User: The target is a DUF4873 domain-containing protein from Mycobacteriales, possibly just one domain of it, and the binder is a 69-residue minibinder.

Target: MRWRRARRGKYAADDPQAAFTDPEPAPDYSGPALLDAPGAEVAVRVALTGHLDPTDGLFHWYGRVSAAGAAELPDPGRGQVFLTVPGSAPAPGILQERDPWGNLRIAGIGAPPFPM

Starting design: PEAIVEYDKDYLYLYVDGWVIRADKKKDILTIIDENGEEYDFPNGLRRFERIVKNVYKSGYELIFRKIQ

Backbone model:
């Protein structure tokens, strides 16, 4: 996979990809996407899922944004971003804290950026 | 690190970190081509291509521009 292999002057220790190896259900969308943030548009790889939340009656979607070897990802924090997967309209979302491997998480409410 | 921008009369190409990103000038479509050769299309191709290249440059990549026939 590109997000790690290009720099494989490896690295001893644990394979970071093993931390993302799935004991959980497969995502609803996994693949390339475009992340639009203030001052930046970045080609990324995402793994997204969602559910209808009975507490508020709204659809919640979320997942990981991987540093796929493209340029610097935006920092988490303030302001809305938009995530666009192929064939779908941009969906507003918010970037959340990076995981220990440098991957951002993203979440949104309402129509997801992927088909259900 | 280096990124390559190639171009001809019909297309712009960005090669960065093993990704291939192509913009069709006439159709205004951006295509991401993954490591398996699968293509994923997005609208507003020229605007998006410009913004992506700009962010690659701002991230410290040296841009190498090459015209192709």
């Amino acid at each position: 996979m590109r997000w790690r292999r290009a720099r494989r002057g490896k690295y001893a220790a644990d394979d970071p990809q093993a931390a993302f190896t799935d004991p959980e259900p497969a995502p609803d969308y996994s693949g390339p996407a475009l992340l639009d943030a203030p001052g930046a548009e970045v080609a990324v790889r995402v793994a997204l899922t969602g559910h209808l939340d009975p507490t508020d009656g709204l659809f919640h979607w979320y997942g990981r944004v991987s540093a796929a070897g493209a340029a610097e990802l935006p920092d988490p924090g303030r302001g809305q971003v938009f995530l666009t997967v192929p064939g779908s309209a941009p969906a507003p979302g918010i970037l959340q804290e990076r995981d220990p491997w440098g991957n951002l998480r993203i979440a949104g409410i309402g129509a997801p950026p992927f088909p259900m | 690190p280096e990124a390559i921008v190639e171009y001809d009369k019909d297309y712009l190409y960005l090669y960065v970190d093993g990704w291939v990103i192509r913009a069709d000038k006439k159709k205004d479509i951006l295509t991401i081509i993954d490591e398996n050769g699968e293509e994923y299309d997005f609208p507003n191709g020229l605007r998006r291509f410009e913004r992506i290249v700009k962010n690659v440059y701002k991230s410290g990549y040296e841009l190498i521009f090459r015209k192709i026939q």

How does this design sit on the target?

Advisor: The predictions give it no reliable placement, so its contacts are unknown. All structures and outcomes here are computed, and none has been checked by experiment.

User: The first trial is R51L/I52H, in the binder's helix. Is binding enhanced by this variant?

Advisor: No, it is predicted to be diminished, and the placement stays uncertain. The pair removes a positive charge and makes a hydrophobic position polar, but the two effects can't be separated.

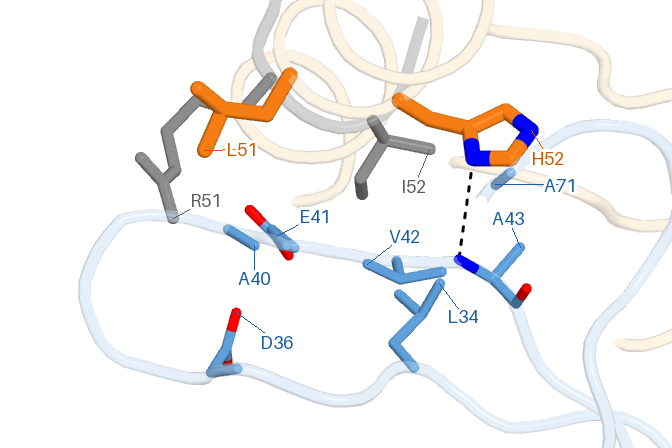
R51L/I52H near target L34, D36, E41 and A43, with old side chains gray, new ones orange and target residues blue. Throughout, dashed lines are the polar contacts of just the one model drawn; some don't hold up in repeat predictions, and the text doesn't count them.

User: Should I expect F42K, in the binder's fifth strand, to leave binding intact or change it?

Advisor: Expect a change for the worse. There are still no dependable contacts to explain it, though a charged lysine is a poor substitute for an aromatic ring wherever burial matters.

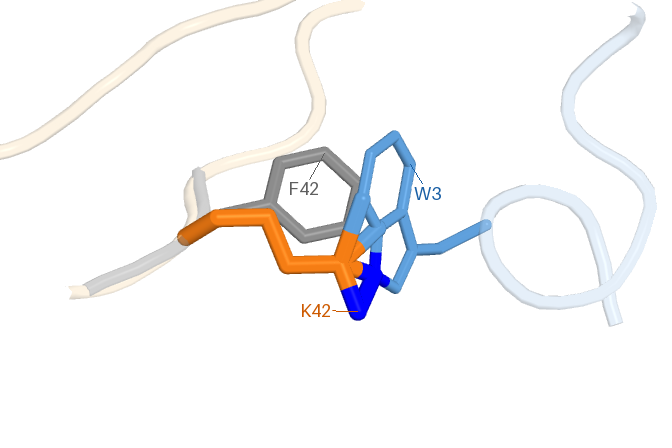
F42K with target W3, the old binder superimposed on the new pose.

User: Is D34N, in the fourth strand, a downgrade from the starting design?

Advisor: Yes, a predicted downgrade, again without a settled pose. Asparagine keeps aspartate's shape but drops its charge, so the charge may be useful.

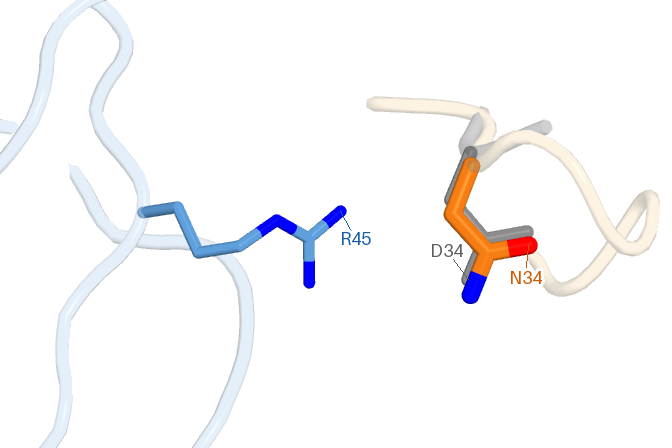
D34N beside target R45.

User: Does W19H, in the third strand, make a better binder?

Advisor: No, a poorer one in the model, and its position remains unresolved. Histidine offers less hydrophobic surface than tryptophan, which could matter.

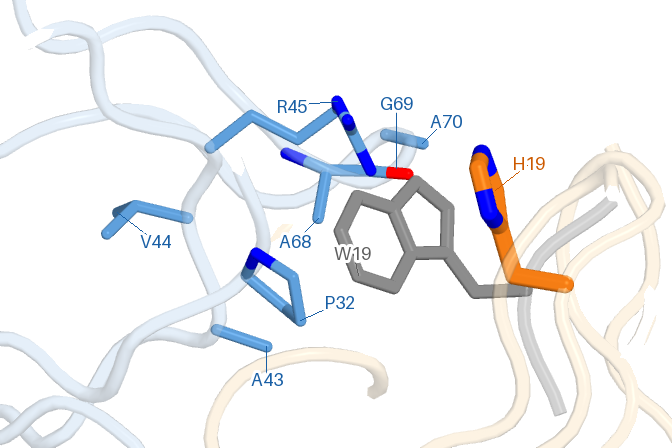
W19H with target P32, A43, R45 and A68.

User: Would I21M/F42L, in the third and fifth strands, strengthen the grip?

Advisor: No, it weakens the predicted grip. Both positions stay hydrophobic, but with no trustworthy pose and two mutations together, the cause is unclear.

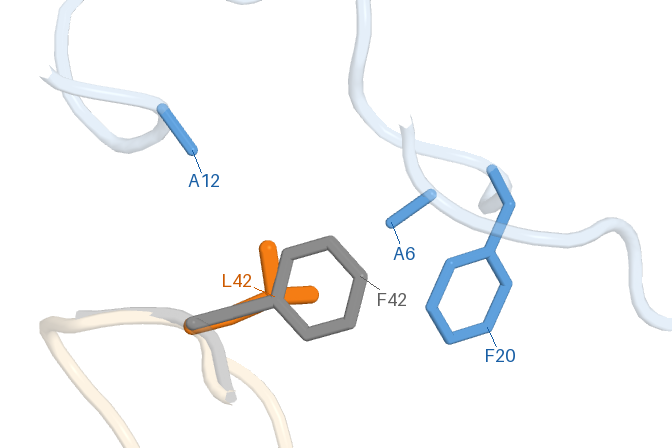
F42L with target A6, A12 and F20, the old binder superimposed on the new pose.

User: Does D41T, in the fifth strand, favour binding or disfavour it?

Advisor: It favours predicted binding, and the binder now takes a defined position, with T41 grazing target P86 and G87. So light a contact explains little. Threonine suits strands better than aspartate, so it may steady this one. D41T becomes the best design so far.

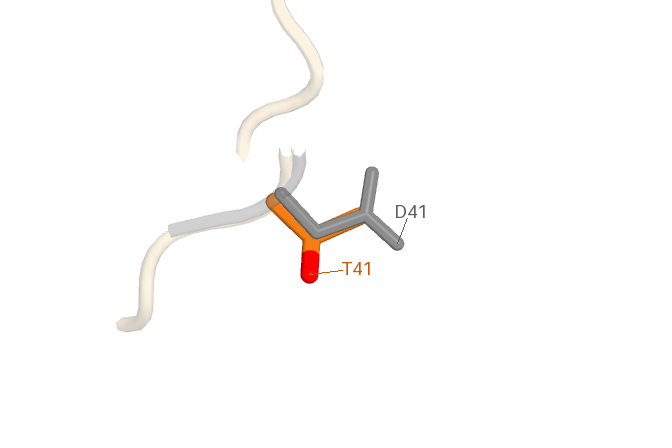
D41T, with no target residue close enough to be drawn.

User: In that design, binder I32 lightly touches target P32, A33, L34 and A43. Is binding enhanced by I32M?

Advisor: No, the prediction is diminished binding, and the pose becomes uncertain again. Branched isoleucine may support the strand and fit this hydrophobic patch better than flexible methionine.

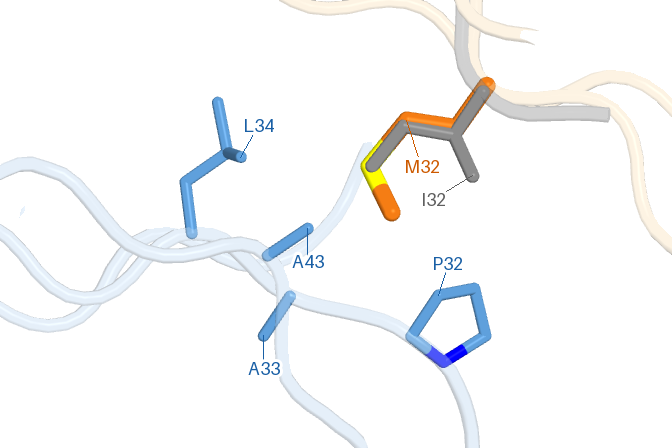
I32M with target P32, A33, L34 and A43.

User: Binder W19 rests against target P32, A43 and A68. Should I expect W19E to leave binding intact or change it?

Advisor: Expect a large change for the worse, with the defined pose lost. Proline and alanines offer a carboxylate no charged partner. Together with W19H, this suggests the patch needs a broad hydrophobic ring.

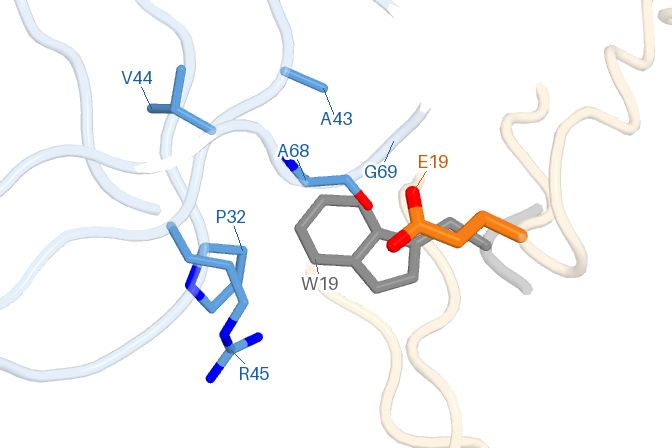
W19E with target P32, A43, R45 and A68.

User: Binder D17, in a loop, contacts target G69 and hydrogen-bonds to the backbone of A70. Is D17G a downgrade from the best design so far?

Advisor: No, a large predicted upgrade. G17 only brushes target A68 and G69, but binder V16 now meets G69, W19 reaches R45, and K58 hydrogen-bonds to the backbone of G39. Binder S59 loses its contact with A71, and Y61 its bond to A70. Glycine probably lets the loop turn more easily and its neighbours settle closer. D17G is carried forward alongside D41T.

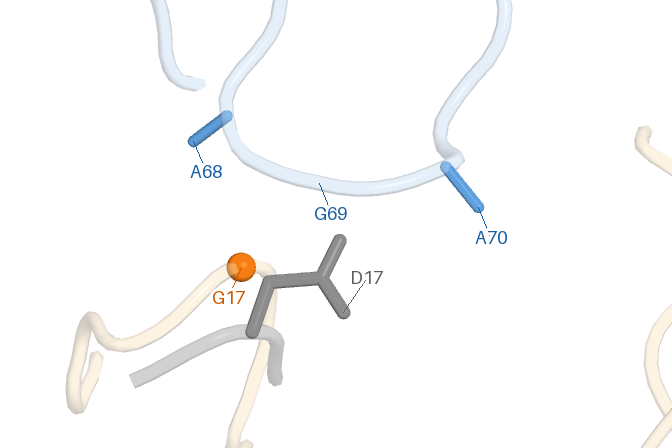
D17G with target A68, G69 and A70.

User: Binder F42 lies against target A33, L34, T84, V85 and P86. Is the F42T version a better binder than the best design so far?

Advisor: No, it is predicted to be far poorer, and it can't be placed reliably. Threonine is probably too small and polar to cover that largely hydrophobic surface.

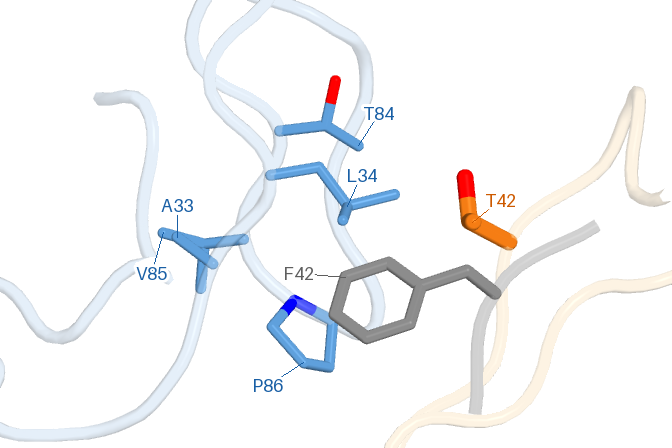
F42T with target A33, L34, T84, V85 and P86.

User: Would F42M, against those same target residues, strengthen the grip?

Advisor: No, the modelled grip weakens sharply and the pose is lost here too. Methionine is sizeable and hydrophobic, so phenylalanine's flat, rigid shape seems to matter as well.

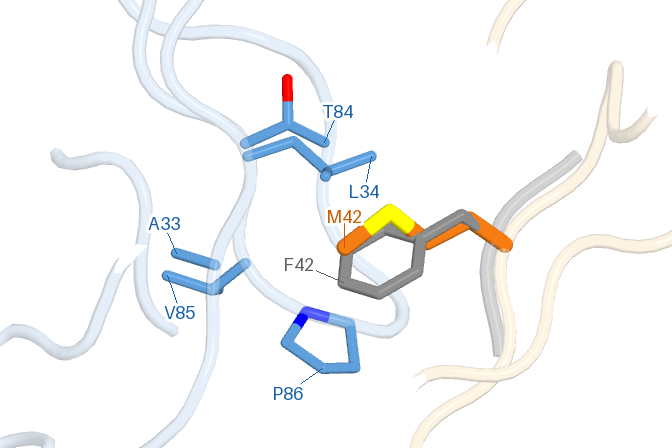
F42M superimposed on the earlier design's pose, with target A33, L34, T84, V85 and P86.

User: Binder R47, in the helix, has no consistent target contact. Does R47K favour binding or disfavour it?

Advisor: Neither, it seems from the predictions. K47 makes no lasting contact either, though binder V16 slips off target G69. Keeping the charge at a position outside the interface plausibly changes little. R47 stays.

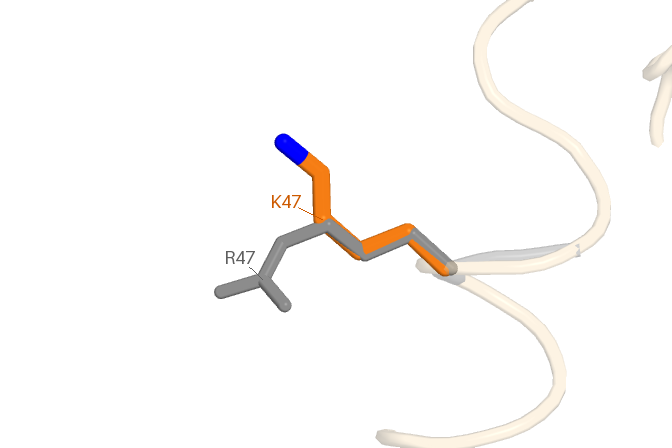
R47K, with no target residue near enough to be shown.

User: Binder V16, in the second strand, touches target G69. Is binding enhanced by V16W?

Advisor: Yes, predicted binding is enhanced. W16 spreads across target A43, A68, A71 and P74, whose small nonpolar side chains likely leave room for a large ring. Binder G17 gains a backbone-to-backbone hydrogen bond with target A70, D34 forms a salt bridge with R45, and S59 meets P74. Binder K58 and S59 lose their bonds to the backbones of G39 and E72, and Y61 leaves A70. V16W joins the best design so far.

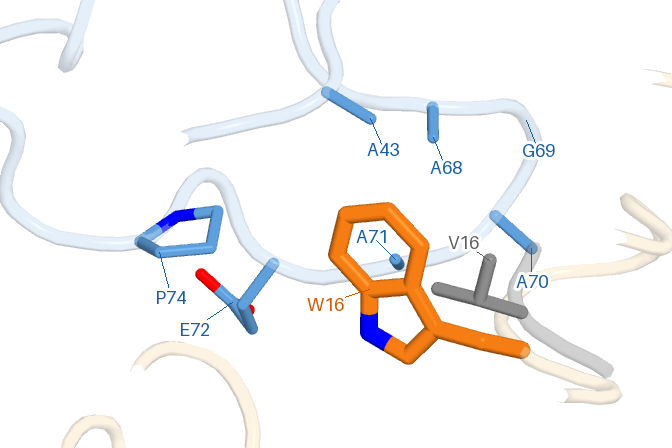
V16W with target A43, A68, A71 and P74.

User: Binder N44, in a loop, makes no regular target contact, while S59, in the helix, touches target P74. Should I expect N44K/S59L to leave binding intact or change it?

Advisor: Expect it to change for the worse. K44 finds no stable partner, L59 still touches P74, and binder K58 regains its bond to target G39. These contacts don't explain the decline, and neither mutation can be singled out.

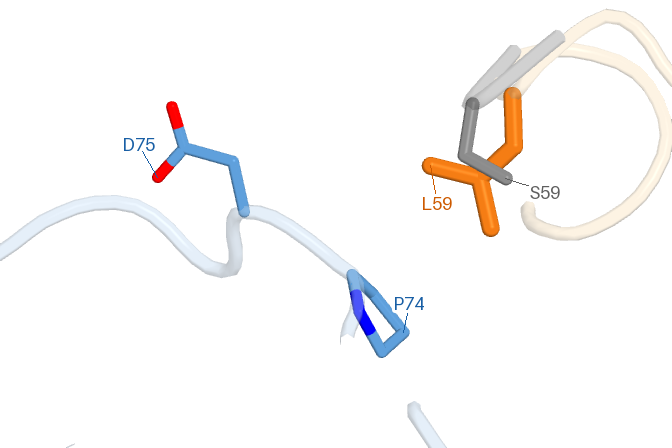
S59L with target P74 and D75.

User: Binder D34 has its salt bridge with target R45, and F42 covers target A33, L34 and T84 through P86. Is D34V/F42A a downgrade from the best design so far?

Advisor: Yes, a large predicted downgrade, with no dependable pose left. Losing the ring could be enough, given F42T and F42M, but valine also cannot form the salt bridge, and this trial doesn't separate them.

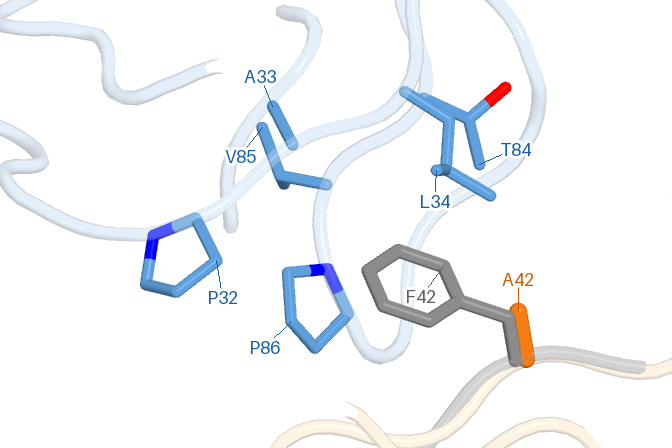
F42A superimposed on the earlier design's pose, with target P32, A33, L34, T84, V85 and P86.

User: Neither binder N36, in a loop, nor V56, in the helix, holds a target contact. Is the N36D/V56L version a better binder than the best design so far?

Advisor: Yes, it is modelled as the better binder. L56 reaches target P74, while the new aspartate makes no persistent contact. Binder W16 adds target A67, E35 hydrogen-bonds to the backbone of G69, and N55 meets A40. Binder G17 loses its bond to A70, and D34 its salt bridge with R45. Leucine's longer reach is a plausible reason, but neither mutation is tested alone. Both are kept.

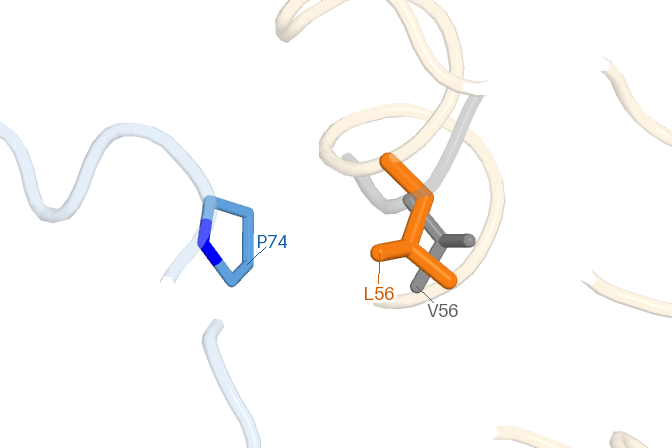
V56L beside target P74.

User: Which design is best overall?

Advisor: The one carrying V16W/D17G/N36D/D41T/V56L. It is predicted to bind far better than the start, and its modelled interface is confident.

Final design: PEAIVEYDKDYLYLYWGGWVIRADKKKDILTIIDEDGEEYTFPNGLRRFERIVKNLYKSGYELIFRKIQ

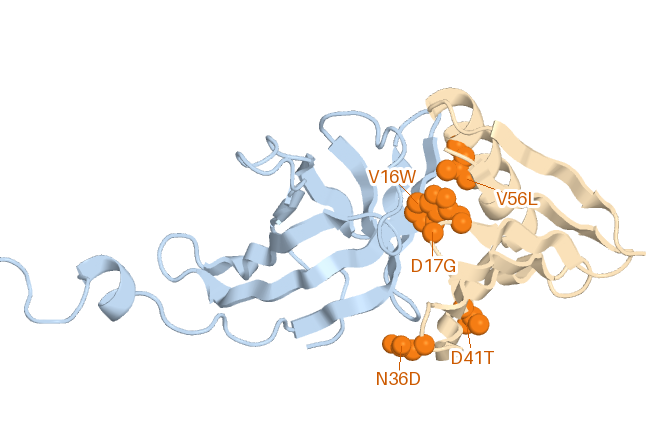
The whole final complex, with the target pale blue, the binder pale orange and side chains that differ from the start as orange spheres.

User: What does this target want from a binder?

Advisor: The predictions favour aromatic rings on the binder's strands, laid over small hydrophobic target residues. F42 covers target A33, L34 and T84 through P86; W19 covers P32, A43 through R45 and A68; and W16 covers A43, A67, A68, A71 and P74. Around them, binder L30 meets target L34, I32 and Y40 meet P32, and L56 meets P74. Glycine at binder position 17 and threonine at 41 are also favoured, probably for the backbone shapes they allow.

Charged and polar groups complete the modelled interface. Binder R48 forms a salt bridge with target E41, and R51 with both D36 and E41, while I52 lies against E41. Binder E35 pairs with target R45. Binder N55 and S59 hydrogen-bond to the target backbone at D75, K58 at G39, and Y61 at E72. None of these positions is mutated alone, so their individual worth is uncertain.

The predictions argue most strongly against replacing F42, even with another hydrophobic residue, and against making W19 smaller or charged. They also disfavour methionine at binder position 32 and, on evidence from the unplaced starting design, D34N and R51L/I52H.